Engineer: The target is a bacterial lipocalin-like domain-containing protein: MKSIYHLFTTFLLLGFSLFSNTAKAQTKINLEGKSFSTMVTSLCAETFPPDPCAGYTDYMKLNFKKDRVEIVNERVQCNETRKNVLVSKWSQLKGNQIKIERLDYEGGPFITGNILILKNNQLTGKHNTRFTRDFIFEPVSVK

The starting design is an 87-residue minibinder: MYETENDVILPVKVQLGGRPIINLKIRMPKKLFKDLPKLFEVVEKSVMEQLKENLKKLGVDDPELLQYLYDHVVTQVKAIILRAEAQ

Predicted complex (target, then binder):
Amino acid sequence: MKSIYHLFTTFLLLGFSLFSNTAKAQTKINLEGKSFSTMVTSLCAETFPPDPCAGYTDYMKLNFKKDRVEIVNERVQCNETRKNVLVSKWSQLKGNQIKIERLDYEGGPFITGNILILKNNQLTGKHNTRFTRDFIFEPVSVK
Amino acid sequence: MYETENDVILPVKVQLGGRPIINLKIRMPKKLFKDLPKLFEVVEKSVMEQLKENLKKLGVDDPELLQYLYDHVVTQVKAIILRAEAQ
């Protein structure tokens, strides 16, 4: 009686573990050929007369390749664009999590962590425990 | 940018990743344009005070963000002053 009960309990636990292991992961995410952009900062000094050099807008862009991503920091100022490109590795983690190596290194004070969430065709930085720091990379046209 | 009797006032707007805009008004005493080191000191103190006040009103307590914004605003305002003095 007691031996059968322990055997039955052990068998149920093993069966449960096997069934849990057959749960499928979410569909593989393919970002190859896709690009995303976020505005990091914008500064406008309201000079008189207006001066296109009296301010700037900083963007971070992500251009996805097969297993690499270009992290592009752009500054638009004086009607010119200057950019810096770093090539890094990306991968899909669990579910809709996208890991980008060195993202937090390139993001200055605005980007915490190296994991973005792909949802509704947007890459969103994890809401951190710090007040007010969410960022959203929105899709942009191919280039 | 506009003038009052004793000052030049430079409005500056800073926006952070679609966040609310931080508005500054940089007051520059006209008499200090002949003494740029003193003018820059006044600008630096004014920018720091206004950024602290704006971030406090937004409920933001982030020294790295404060330092980042300070450096960026001060750099741009100094560049504007230097370009104006070169003309």
């Amino acid at each position: 009686m007691k031996s059968i009960y322990h055997l039955f309990t052990t068998f149920l636990l093993l069966g449960f573990s096997l069934f849990s292991n057959t749960a499928k992961a979410q569909t593989k995410i393919n970002l190859e050929g896709k690009s995303f952009s976020t505005m990091v900062t914008s500064l406008c000094a309201e000079t008189f007369p207006p001066d296109p050099c009296a301010g700037y807008t900083d963007y971070m862009k992500l251009n996805f390749k097969k297993d690499r991503v270009e992290i592009v920091n752009e500054r638009v100022q004086c009607n010119e664009t200057r950019k810096n490109v770093l090539v890094s590795k990306w991968s899909q983690l669990k579910g809709n999590q996208i890991k980008i190596e060195r993202l937090d290194y390139e993001g200055g004070p605005f980007i915490t962590g190296n994991i973005l969430i792909l949802k509704n065709n947007q890459l969103t930085g994890k809401h951190n425990t710090r007040f007010t720091r969410d960022f959203i990379f929105e899709p942009v046209s191919v280039k | 940018m506009y003038e009052t009797e004793n000052d030049v006032i430079l409005p500056v707007k800073v926006q952070l990743g679609g966040r609310p805009i931080i508005n500054l008004k940089i007051r520059m005493p006209k008499k200090l344009f002949k003494d740029l080191p003193k003018l820059f000191e006044v600008v630096e103190k004014s920018v720091m005070e206004q950024l602290k006040e704006n971030l406090k009103k937004l409920g933001v307590d982030d020294p790295e963000l404060l330092q980042y914004l300070y450096d960026h605003v001060v750099t741009q305002v100094k560049a504007i002053i230097l370009r104006a003095e070169a003309q």

Where do they meet?

Analyst: The binder's first strand pairs with the target backbone along V40 to E46. Its second helix lies against target L43, A54, Y56, P109 and F110. All structures and binding effects here are computed, not measured.

Engineer: Call the best design so far the reference, and build each mutant on it. Binder G17, in a loop, makes a backbone hydrogen bond with target V40. What happens with G17->I?

Analyst: Predicted binding stays put. Isoleucine keeps that bond and touches target T38, V40, F110, H127 and F135, but contacts elsewhere with L43 and F110 disappear, perhaps offsetting the gain. Ties leave the reference unchanged.

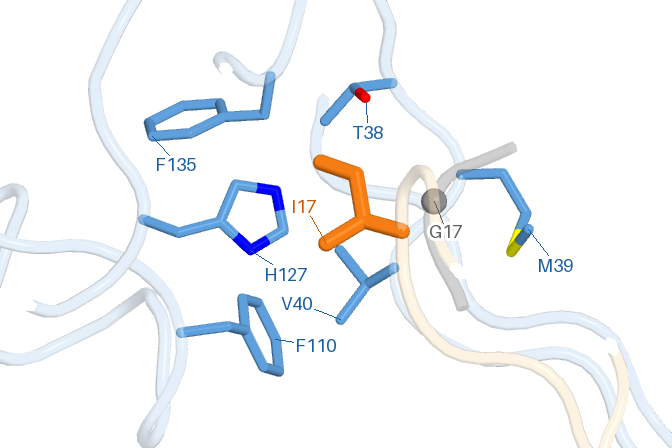
G17->I, with the old residue gray, the new one orange, and target T38, V40, F110, H127 and F135 blue. These views use one predicted model apiece and draw its polar contacts as dashes; the text counts only contacts that most of the models share.

Engineer: Binder Q76, in the second helix, touches target L43 and Y56 and hydrogen-bonds to Q77. Does Q76->R bind more tightly?

Analyst: No, about as tightly in the prediction. Arginine keeps the packing and bonds to the backbone of target C53 instead, apparently an even trade.

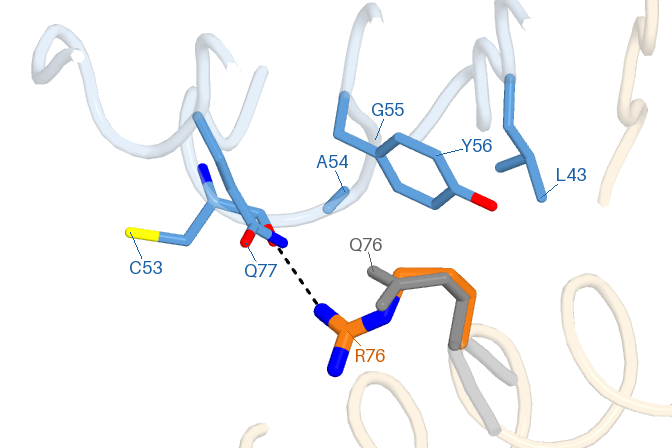
Q76->R beside target L43, C53, Y56 and Q77.

Engineer: Binder V14, on the strand, rests against target L43. True or false: V14->I binds less tightly.

Analyst: False; it is predicted to bind more tightly and becomes the reference. Isoleucine still meets target L43. Its extra carbon probably fills the space better while preserving the branched shape that suits a strand.

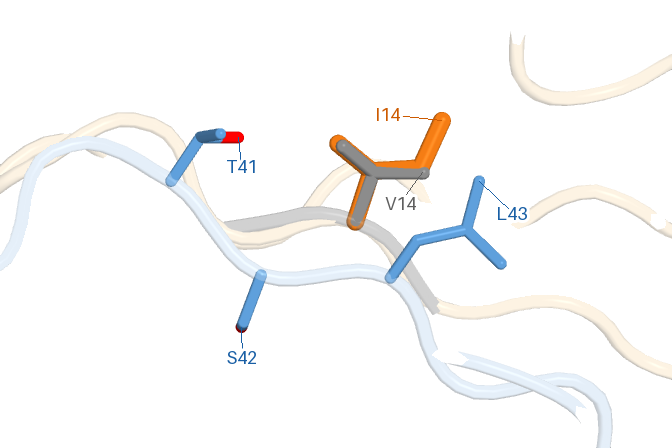
V14->I beside target T41, S42 and L43.

Engineer: With binder I14 against target L43, is I14->Q a good or bad idea?

Analyst: Bad idea; modelled binding drops. Glutamine only grazes target T41, S42, L43 and Y56, and its polar amide is likely a poor substitute for hydrophobic packing.

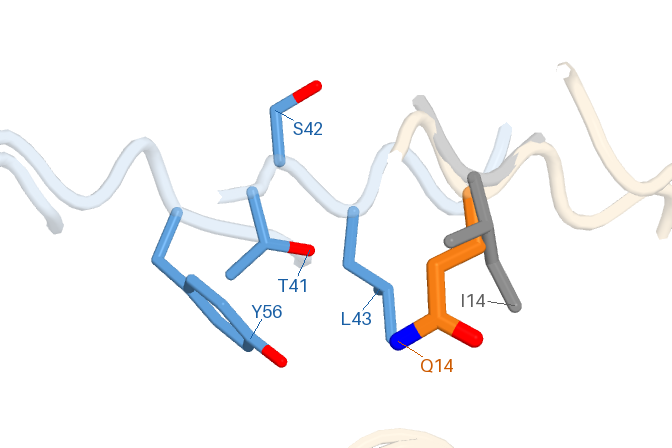
I14->Q near target T41, S42, L43 and Y56.

Engineer: Binder loop residue D61 just brushes target R130. Does D61->H disrupt association?

Analyst: No, computed association is essentially unaffected. Histidine finds no lasting partner, and there seems to be little to lose here.

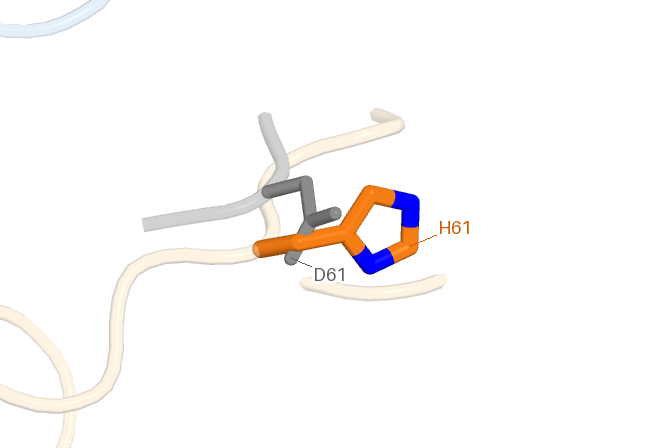
D61->H, with no target residue near enough to draw.

Engineer: Binder L10, on the strand, sits against target A45 and T47. Claim: L10->H is a better binder. Agree or disagree?

Analyst: Disagree; it is predicted to bind far worse. Histidine hydrogen-bonds to the backbone of target E46, but the leucine packing goes, as does binder K13's salt bridge to E46. The new bond apparently cannot repay those losses.

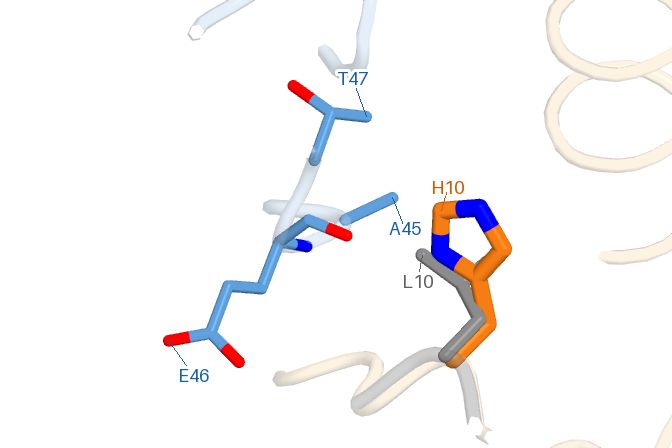
L10->H beside target A45, E46 and T47.

Engineer: Binder strand residue L16 touches target F110 and F131, while binder helix residue R83 forms a salt bridge with target D51. What follows from L16->M/R83->M?

Analyst: Expected binding stays about level. M16 retains contact with target F110, while M83 has no stable partner. The salt bridge may be dispensable, though the paired changes could mask each other.

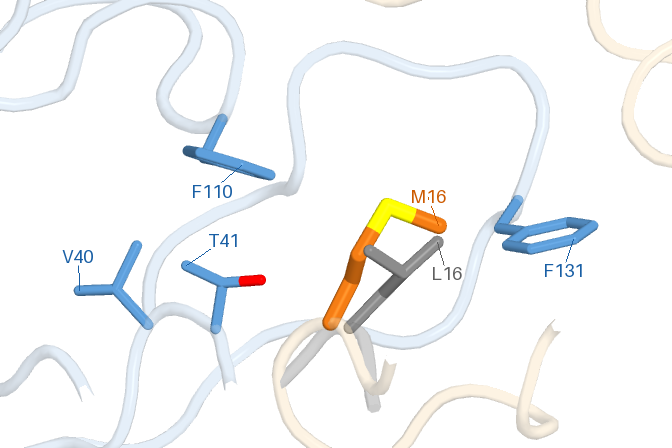
L16->M among target V40, T41, F110 and F131.

Engineer: Binder P11, on the strand, lies against target E46 and shares a backbone hydrogen bond with it. Does P11->W bind more tightly?

Analyst: No, less tightly in the model. Tryptophan keeps both interactions, but binder M1 and L10 lose contact with target T47. Proline's rigidity may help position them.

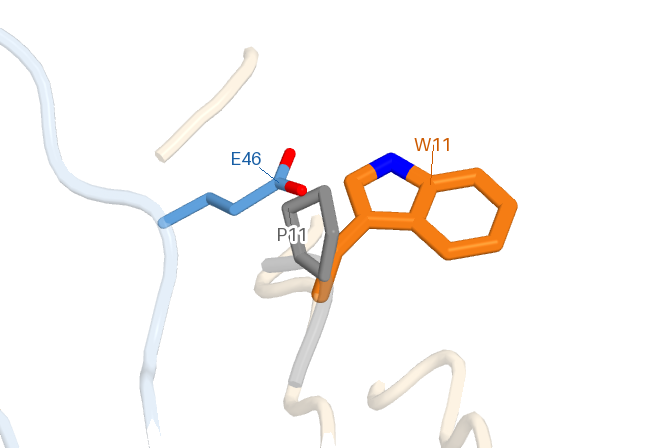
P11->W beside target E46.

Engineer: Binder Y68, in the second helix, leans on target P109 and F110. True or false: Y68->S binds less tightly.

Analyst: True, predicted binding weakens. Serine reaches target P109 but not F110, suggesting that this hydrophobic patch needs a larger side chain.

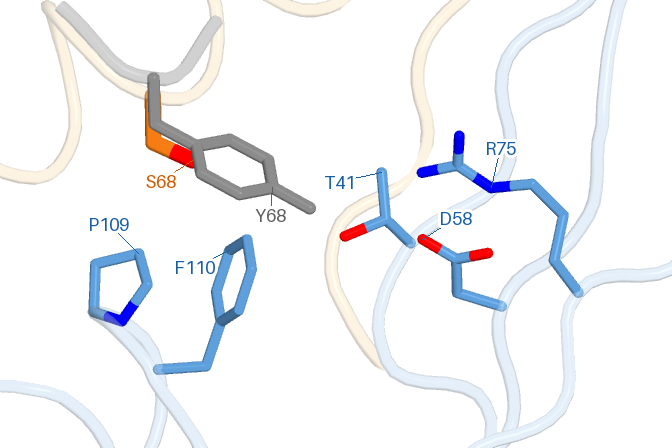
Y68->S near target T41, D58, R75, P109 and F110.

Engineer: Binder Q15, on the strand, touches target M39, and its backbone bonds to T41 and S42. Q15->M: good idea or bad?

Analyst: Neither, really. Computed binding holds steady. Methionine preserves all these contacts, presumably because none requires glutamine's side-chain amide.

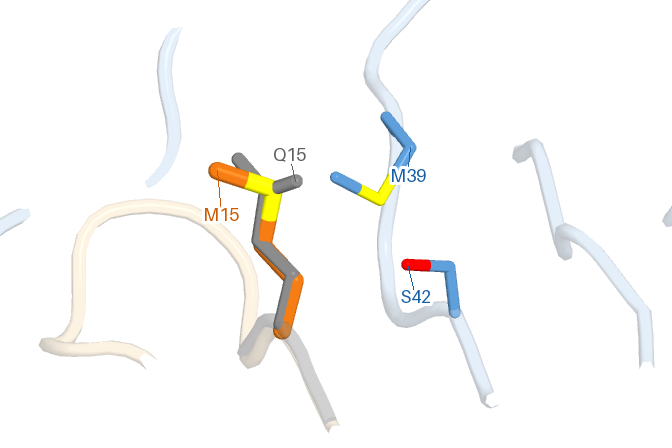
Q15->M beside target M39 and S42.

Engineer: Binder L10 contacts target A45 and T47, and the loop backbone at binder G59 bonds to target R130. Does L10->N/G59->Y disrupt association?

Analyst: Yes, severely, according to the prediction. N10 only skims target A45 and E46, Y59 makes no lasting contact, and binder K13 again loses its salt bridge. The resemblance to L10->H points toward position 10, but Y59 may contribute.

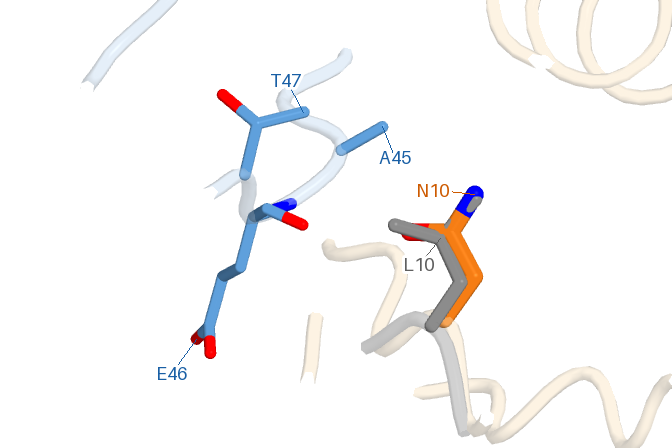
L10->N near target A45, E46 and T47.

Engineer: Binder L16 meets target F110 and F131, while binder loop residue G18 has no regular partner. Claim: L16->H/G18->R beats the reference. Agree?

Analyst: Agree, it is predicted to bind better and becomes the reference, retaining I14. H16 bonds to the backbone of target V40 and touches F110 and F135. R18 makes a backbone hydrogen bond with target D134 and lies along D134, F135 and I136. Binder E64 also gains a salt bridge to target R130. The extended interface probably helps, though neither change can take the credit alone.

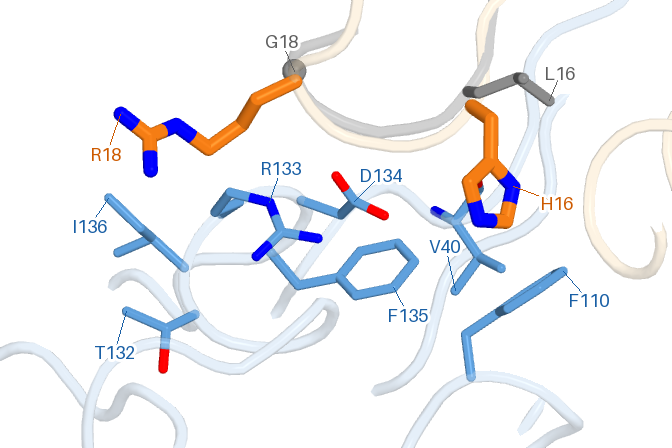
L16->H/G18->R among target V40, F110, D134, F135 and I136.

Engineer: Binder H72, in the second helix, touches target T41 and Y56 and hydrogen-bonds to Y56. What does H72->Q do?

Analyst: Modelled binding is about the same, so H72 stays. Glutamine preserves the bond to target Y56, which may matter more than having a ring.

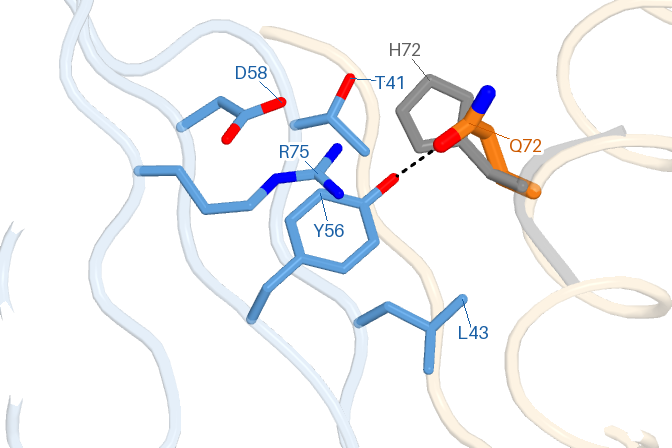
H72->Q near target T41, L43 and Y56.

Engineer: Further along that helix, binder I80 rests on target T47 and A54. Does I80->P bind more tightly?

Analyst: No, it is expected to bind less tightly. Proline loses both contacts and scarcely reaches target D51. Lacking a backbone NH, it may also distort the helix.

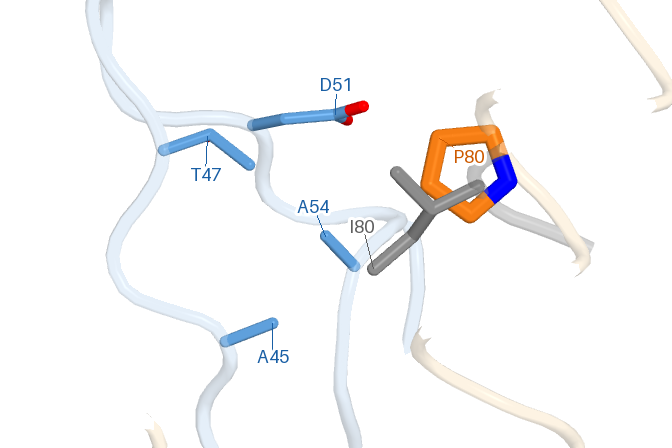
I80->P near target A45, T47, D51 and A54.

Engineer: Binder L10 now contacts target A45, E46 and T47, while binder helix residue V73 brushes target L43. True or false: L10->H/V73->F binds less tightly.

Analyst: True, far less tightly in the prediction, and the binder shifts. H10 bonds to the backbone of target E46, F73 only grazes T41 and Y56, and binder K13's salt bridge disappears. L10->H is very damaging alone, so F73's effect is unclear.

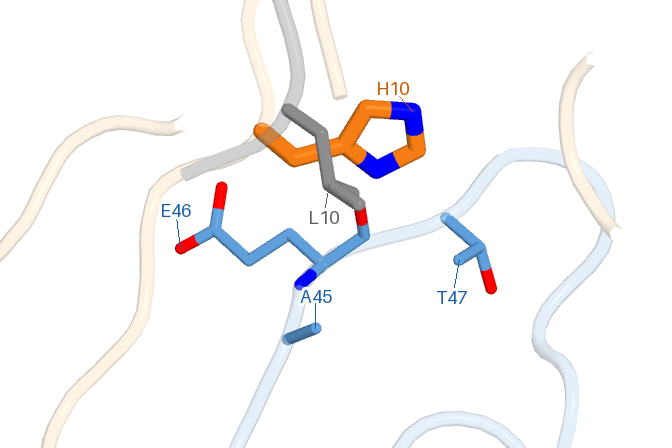
L10->H alongside target A45, E46 and T47.

Engineer: On the strand, binder K13 forms that salt bridge with target E46, and binder Q15 touches target M39. Is K13->V/Q15->I a good idea?

Analyst: Bad idea; predicted affinity falls. The backbone bonds to target C44 and S42 survive, as does the M39 contact. Losing the charge pair is a plausible cause, although no mutant isolates it.

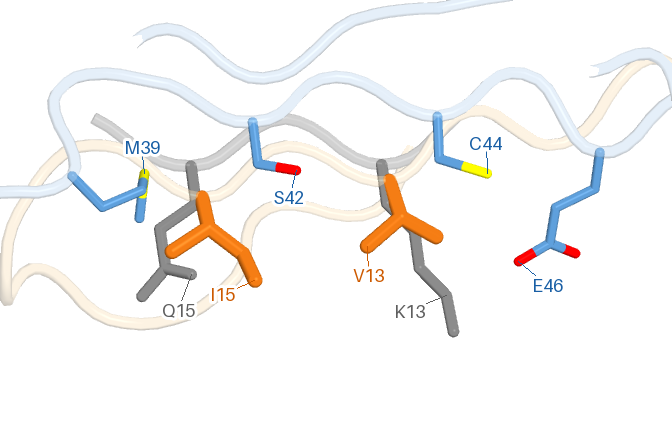
K13->V/Q15->I beside target M39, S42, C44 and E46.

Engineer: Binder L10 covers target A45 to T47, and binder I14 now sits against target T41. Does L10->R/I14->R disrupt association?

Analyst: Yes, computed binding is far weaker, and the binder adopts a different placement. R10 just brushes target P139, and R14 has no stable contact. Long, charged side chains probably fit poorly along this closely paired strand.

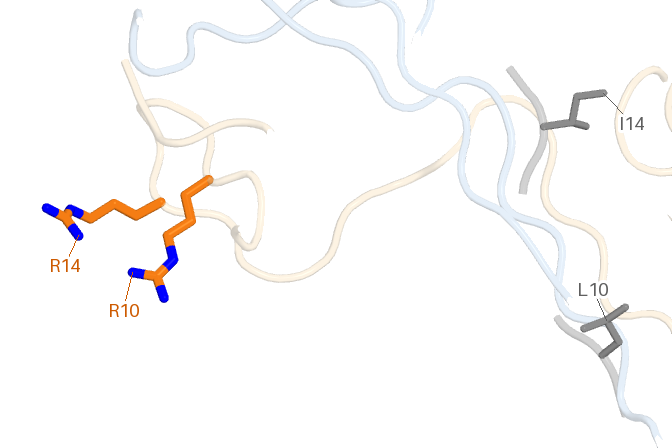
L10->R/I14->R, with the old binder overlaid on the new pose and no target residue near enough to draw.

Engineer: Binder M1, in a loop, touches target T47 and F48 and shares a backbone bond with E46. Binder I14 meets target T41. Claim: M1->Y/I14->Q binds better. Agree?

Analyst: Disagree; it binds worse in the model. Y1 keeps the backbone bond but loses the packing, and Q14 hardly reaches target S42 and L43. I14->Q is unfavorable alone in an earlier reference, so Y1's share is uncertain.

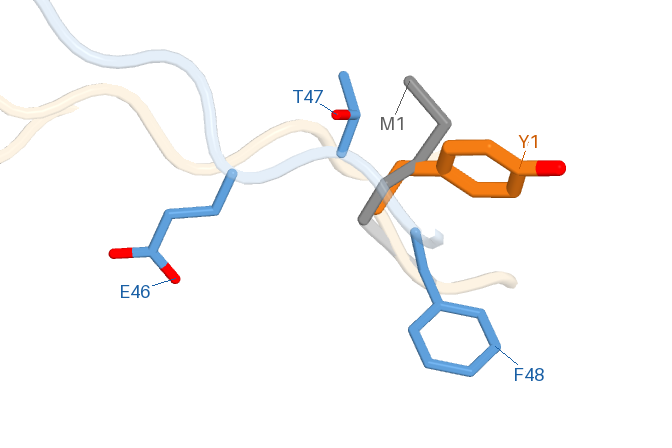
M1->Y beside target E46, T47 and F48.

Engineer: Which design is best overall?

Analyst: V14->I/L16->H/G18->R, which has a confidently modelled interface and is predicted to bind far better than the start: MYETENDVILPVKIQHGRRPIINLKIRMPKKLFKDLPKLFEVVEKSVMEQLKENLKKLGVDDPELLQYLYDHVVTQVKAIILRAEAQ

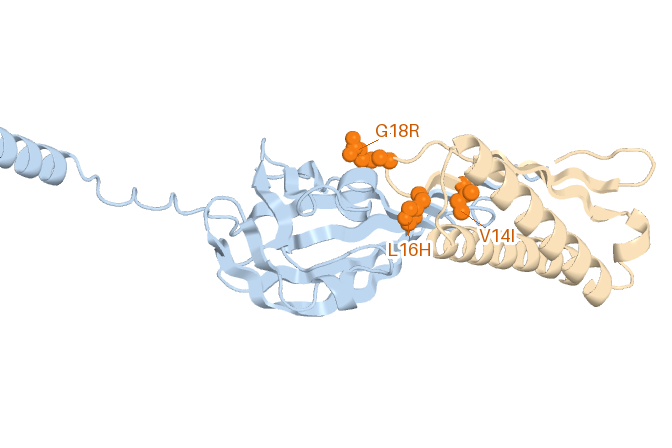
The final complex, with the target pale blue, the binder pale orange and the side chains of V14->I/L16->H/G18->R as orange spheres.

Engineer: What does this target want from a binder?

Analyst: The predictions favor a strand paired along target V40 to E46. On the binder, that means leucine at 10 against target A45 and T47, proline at 11, isoleucine at 14 near target T41 and L43, and probably a positive charge at 13 facing target E46. Histidine at 16 and arginine at 18, taken together, extend the interface to target D134 through I136.

On the binder's helix, they favor a large aromatic at 68 against target F110, a hydrogen-bonding side chain at 72 for target Y56, and a hydrophobic one at 80 near target T47 and A54. Binder positions 15, 17, 61 and 76 each tolerate the single change tried. Avoid shrinking 68, putting tryptophan at 11 or proline at 80, and placing polar or charged side chains at 14 or, above all, at 10.